Interviewer: The target is the bacterial growth inhibitor PemK: MALPTPAPGLVISYAYLWRDQAGAGAEEGRKDRPCAIVLTTRDDEGDTVVYVAPITHSRPEGDHTAVALPPGVKRRLGLDAAASWIITRELNRFVWPGYDLRPVSRDKPDVFAWGFLPVELLEAVKRAVAAHQRAKRLRAVDRG

The starting binder is a nanobody: EVQLVESGGGLVQAGGSLRLSCVASGITLDSLFMAWYRQPPGNERDWVATIVFDELNYADSVKGRFTVSRDNAKNTLYLQMNSLEPEDTATYYCWDFMQSIWGQGTLVTVSS

Here is the predicted structure of the unmutated complex.
């Protein structure tokens, strides 16, 4: 089994930890979810560091920066048919591949990613994330 | 049109210092997702330093000698290079993670 190579736009299965849950003392995410890699970088040890944005079925009331996933994109990636949004005001940060990377399903224990977002969608996500950082509102939860 | 332009390179003697600049046009550099790379003559492009959020990371070969800083009023990212040695000779590039763009590069030559 080979893990995917992490790159911006890759949608992985990940046990994402929400900022408010981490702030309340939680150390683990409550469930696995699709997450889009926003950027990859290196740490001082030369290891690959990944920042991911979570994908959720919960309509983000009051968050006009969330990026809707078009149904065609969801079908192409093999995601479910429910409406989904990429949340851009928070990220999880971790050293690849990390403890929280999960198989996409029990039936596919060696598959950890659905595929890549279209470039235009990734660019929309990156613009929204950058805007949150400029406004000093972007938060990243460190998962190691 | 979004562009990054590096400047400040040149010829310097070993032990000297240089300050490189990376000026952005078409975007605002108040985003905190950038890096410096360098390409020694005849070699691959090597990572030098990264700024992501408030975290600065440096390659072992430059740690303690090089410092990244930013001036948002001038829309400029800096690389302060001290105690330069001949192995630091390279074309230096800045990289913007969010725009996925490289600058054109500025040549630094360190003589013995």

Where do they meet?

Designer: The site spans PemK's strand residues V38 to D43, Y51 and R93, loop residues D44 and L138, and a helix bearing K126, V129, A130 and Q133. Numbering is sequential along each chain, with no antibody scheme. Every structure and binding change here is a computed prediction, not a measurement.

Interviewer: In the binder's CDR3, F97 rests on target T41, and its backbone hydrogen-bonds to K126. Does the mutant with F to N at position 97 bind more tightly?

Designer: No, predicted binding is far weaker. The mutant cannot be placed reliably, so I can only infer that a small polar residue is a poor substitute for the ring.

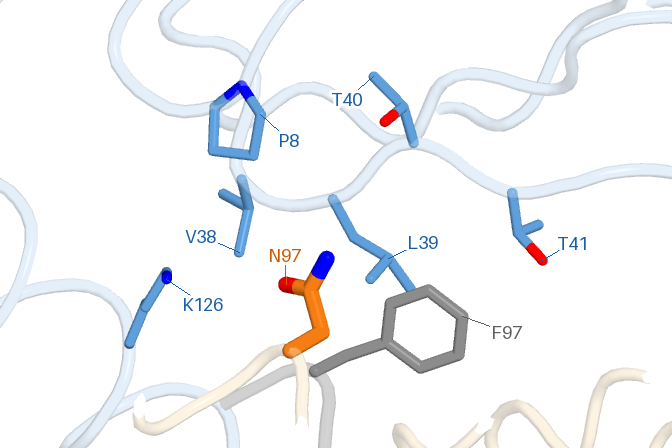
F to N at position 97, with the old side chain gray, the new one orange, and target residues including T41 and K126 blue. Throughout, dashed lines are the polar contacts of just the one model drawn; the text counts only contacts that most of the models share.

Interviewer: Binder M98 touches target V38, L39, K126 and A130. What does M to L at position 98 do to the strength of the complex?

Designer: It is predicted to strengthen it, and this mutant becomes the parent for further mutations. Leucine sits against target V129 and A130, where a less flexible, branched hydrophobic group may fit the helix better.

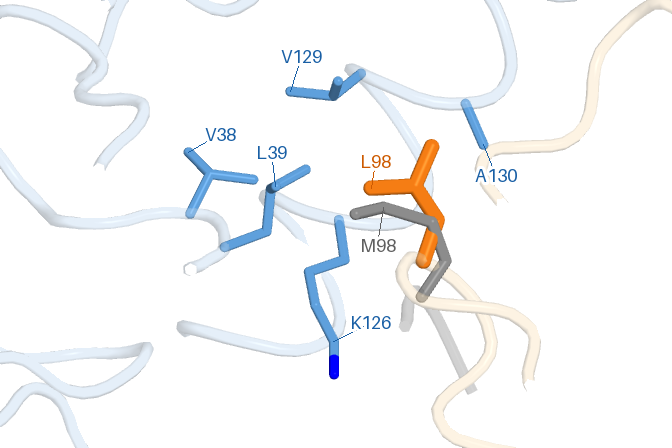
M to L at position 98, with target V38, L39, K126, V129 and A130.

Interviewer: In CDR2, F53 lies against target Y51, L138 and A140. Does F to L at position 53 make the association less stable?

Designer: No, the modelled association becomes more stable, making this the parent. Leucine keeps only the L138 contact. Binder K63 trades a hydrogen bond to target D44's backbone for a salt bridge with that residue. However, binder E55 now approaches the like-charged target D142, while binder D30 and S31 lose contact with target K136 and Q133. The binder may settle differently, but no single contact explains the gain.

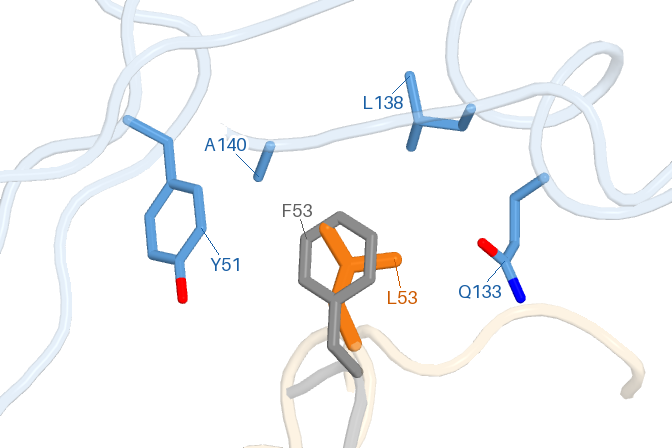
F to L at position 53, with target Y51, L138 and A140.

Interviewer: Binder N57 leans on target D43. Does N to S at position 57 weaken binding?

Designer: No, predicted binding looks unaffected, and the parent stays. Serine still touches D43 and adds a hydrogen bond to target R42's backbone, perhaps merely replacing one to water.

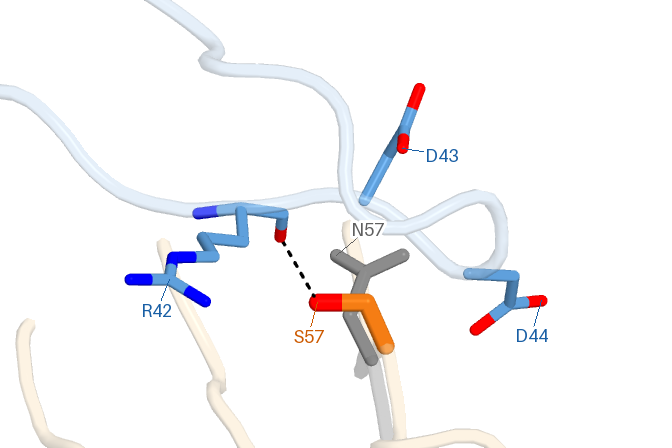
N to S at position 57, with target R42, D43 and D44.

Interviewer: In CDR1, L32 just grazes target Q133. Does L to D at position 32 give tighter binding?

Designer: No, computed binding is essentially unchanged, so leucine remains. Aspartate hydrogen-bonds to Q133, binder L53 also reaches Q133, and binder D30 forms a salt bridge with target R134. The cost of stripping water from charged groups may cancel these gains.

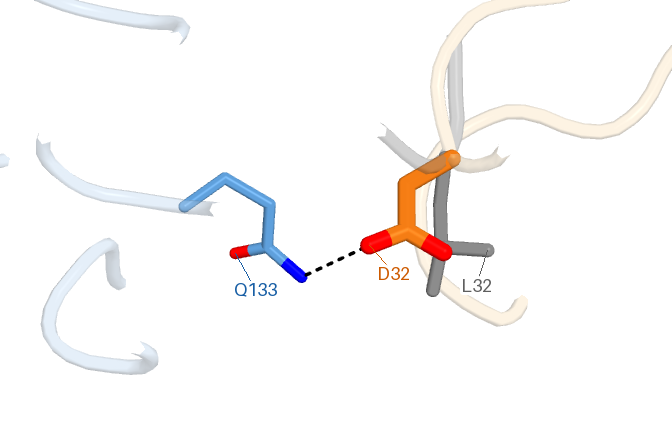
L to D at position 32, with target Q133.

Interviewer: The parent's F97 covers target L39 and T41. What does F to A at position 97 do to the complex?

Designer: It weakens it greatly in the prediction. Alanine makes no lasting contact, and binder T50 loses its packing against T41. Together with the asparagine result, this suggests the strand needs a large hydrophobic partner.

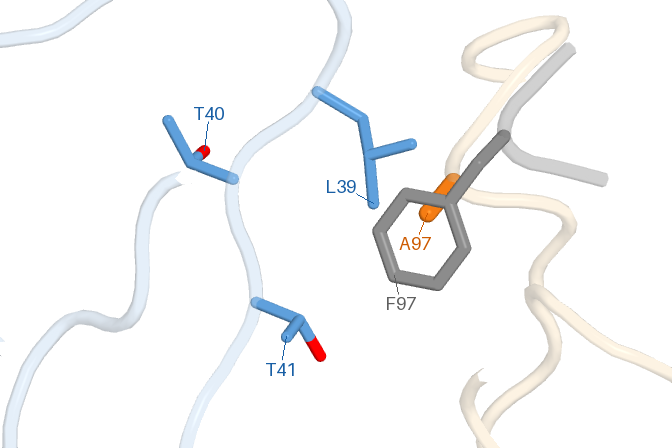
F to A at position 97, with target L39, T40 and T41.

Interviewer: Binder Y58 makes a backbone hydrogen bond to target D44. Does Y to F at position 58 destabilize the association?

Designer: No, predicted stability is about the same, and tyrosine stays. The backbone bond persists, so the hydroxyl appears dispensable.

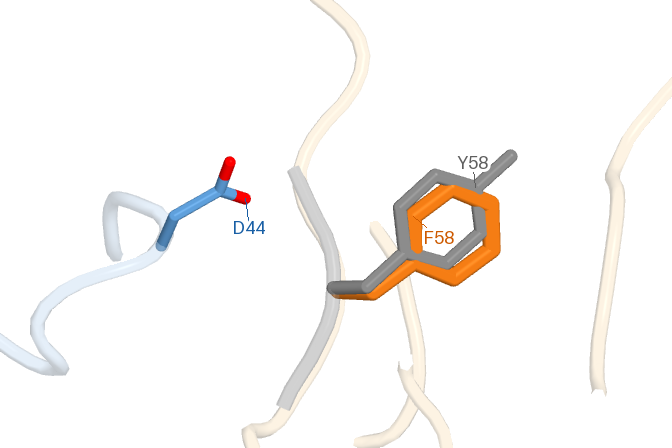
Y to F at position 58, with target D44.

Interviewer: Starting from that same tyrosine and backbone bond, does Y to L at position 58 weaken binding?

Designer: Yes, it is predicted to. The bond survives again, and binder E55 even moves away from target D142, so the contacts don't explain the loss. An aromatic ring may help support this part of the binder.

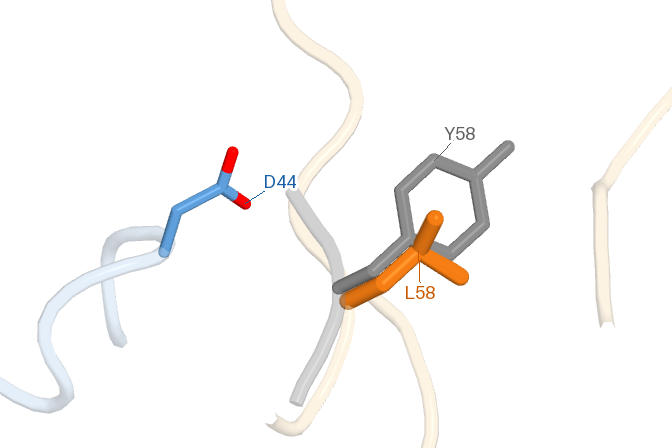
Y to L at position 58, with target D44.

Interviewer: In the current parent, L98 meets target K126 and A130. Does L to W at position 98 tighten binding?

Designer: No, modelled binding is much weaker. Tryptophan reaches target V38, L39, V129 and A130 and hydrogen-bonds to Q133, but binder T50 and L53 lose their packing on target T41 and L138. Its bulk may lever CDR2 away.

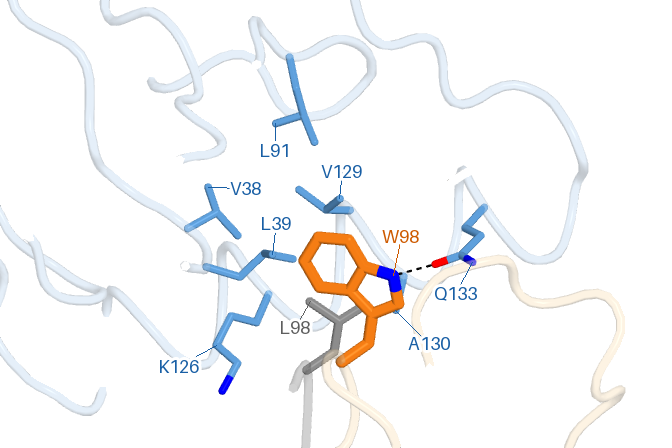
L to W at position 98, with target V38, L39, V129, A130 and Q133.

Interviewer: Binder L53 touches target L138. How does L to H at position 53 affect the strength of the complex?

Designer: The computed complex is weaker. Histidine keeps L138, adds target A140 and hydrogen-bonds to Q133. Since leucine also outperforms phenylalanine, this spot may prefer an aliphatic side chain to a flat ring.

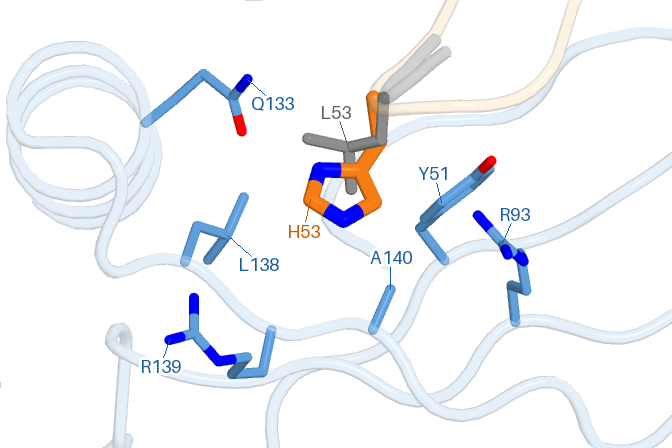
L to H at position 53, with target Q133, L138 and A140.

Interviewer: Back at binder L98, against target K126 and A130, does L to Y at position 98 make the association less stable?

Designer: Yes, far less stable in the prediction, with no trustworthy bound arrangement. As with tryptophan, the ring is probably too bulky beside the helix.

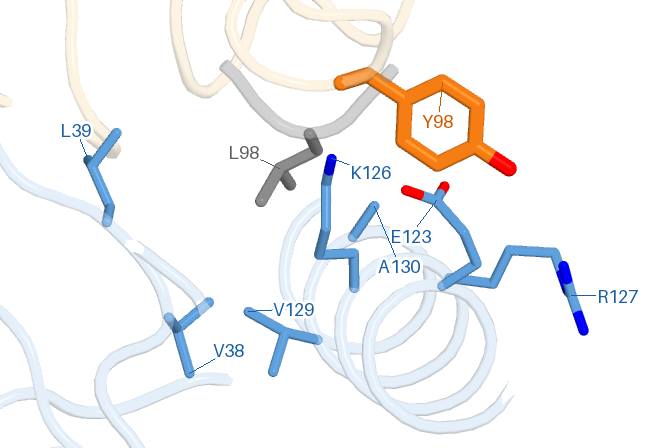
L to Y at position 98, with target K126, V129 and A130.

Interviewer: Binder E55 sits near target D142, both negatively charged. Does E to H at position 55 weaken binding?

Designer: No, it strengthens predicted binding, and this mutant becomes the parent. Histidine hydrogen-bonds to D142 and lies against target R93. Replacing repulsion with a compatible polar contact is the likely benefit.

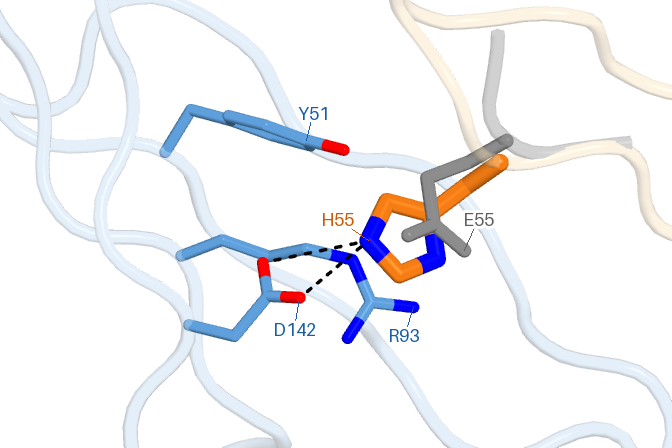
E to H at position 55, with target Y51, R93 and D142.

Interviewer: Binder L32 still only brushes target Q133. Does the mutant with L to I at position 32 bind more tightly?

Designer: No, expected binding is essentially unchanged, and the parent stands. Isoleucine rests more fully on Q133, but as with aspartate, closer contact seems to add little.

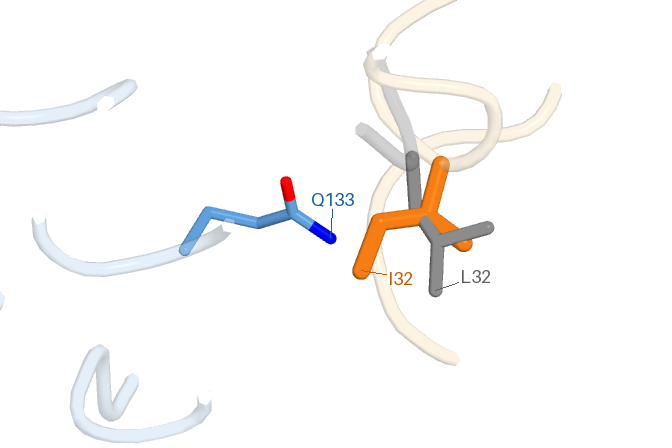
L to I at position 32, with target Q133.

Interviewer: In CDR1, F33 contacts target L39, Q133 and L138. What does F to I at position 33 do to the complex?

Designer: It is predicted to weaken it. Isoleucine retains only L39, although binder L53 gains target A140. The smaller side chain apparently cannot bridge strand, helix and loop.

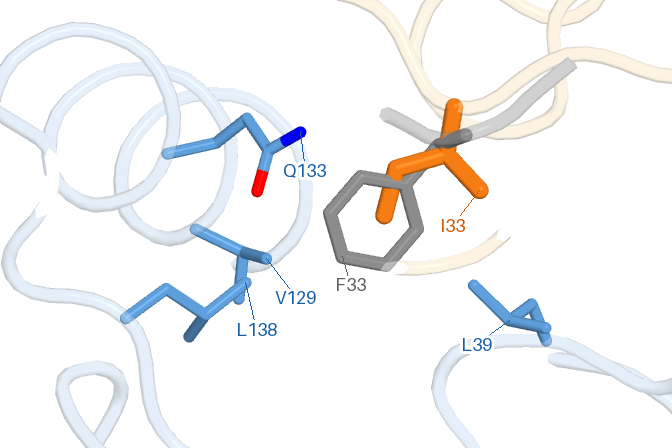
F to I at position 33, with target L39, Q133 and L138.

Interviewer: Binder T50 both touches and hydrogen-bonds to target T41. Does T to P at position 50 destabilize the association?

Designer: Yes, modelled stability falls sharply. Proline holds no consistent contact, and binder L98 loses target V129. Proline lacks both the hydroxyl and a backbone NH, so it may distort the binder as well as remove the bond.

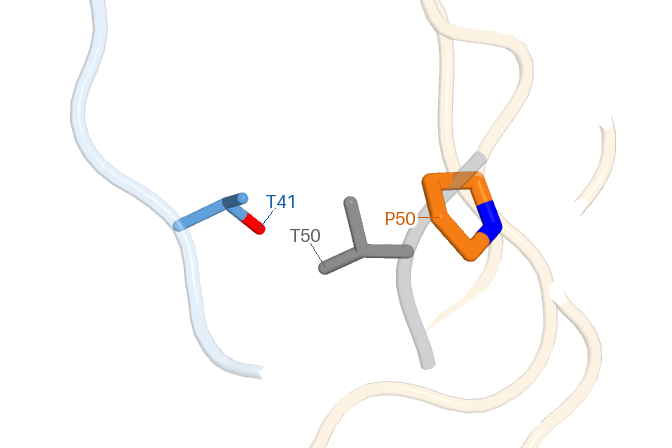
T to P at position 50, with target T41.

Interviewer: With binder F33 spanning target L39, Q133 and L138, does F to T at position 33 weaken binding?

Designer: Yes, in the prediction it does. Threonine touches and hydrogen-bonds to Q133 but loses both leucines. One polar bond seemingly cannot replace the ring's hydrophobic coverage.

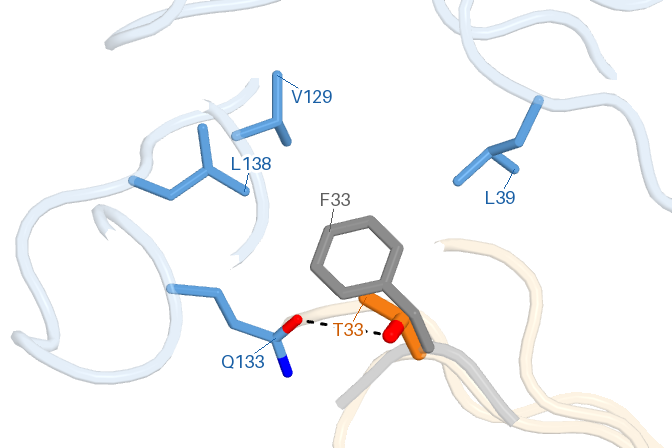
F to T at position 33, with target L39, Q133 and L138.

Interviewer: Which design comes out best overall?

Designer: The one combining M to L at position 98, F to L at position 53 and E to H at position 55. Its interface is confidently modelled, and its predicted binding is far better than the starting nanobody's.

Its sequence is: EVQLVESGGGLVQAGGSLRLSCVASGITLDSLFMAWYRQPPGNERDWVATIVLDHLNYADSVKGRFTVSRDNAKNTLYLQMNSLEPEDTATYYCWDFLQSIWGQGTLVTVSS

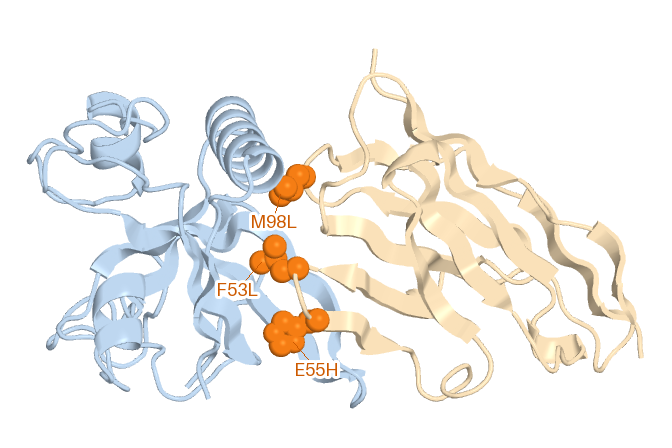
The final complex, with the target pale blue, the binder pale orange and the side chains that differ from the start as orange spheres.

Interviewer: What does PemK want from a binder?

Designer: The predictions favor aromatic rings at binder positions 33 and 97, together covering target L39, T41, Q133 and L138. They favor leucine at 98 against the target helix and at 53 against L138. Among polar contacts, they favor binder T50 bonding to target T41, and histidine over glutamate at 55, beside target D142. Binder position 58 does best with an aromatic residue, while 32 and 57 tolerate the mutations tried.

They argue against shrinking binder F33 or F97, placing rings at 53 or 98, and putting proline at 50. Extra contacts alone do not ensure better predicted binding, especially when packing elsewhere is lost.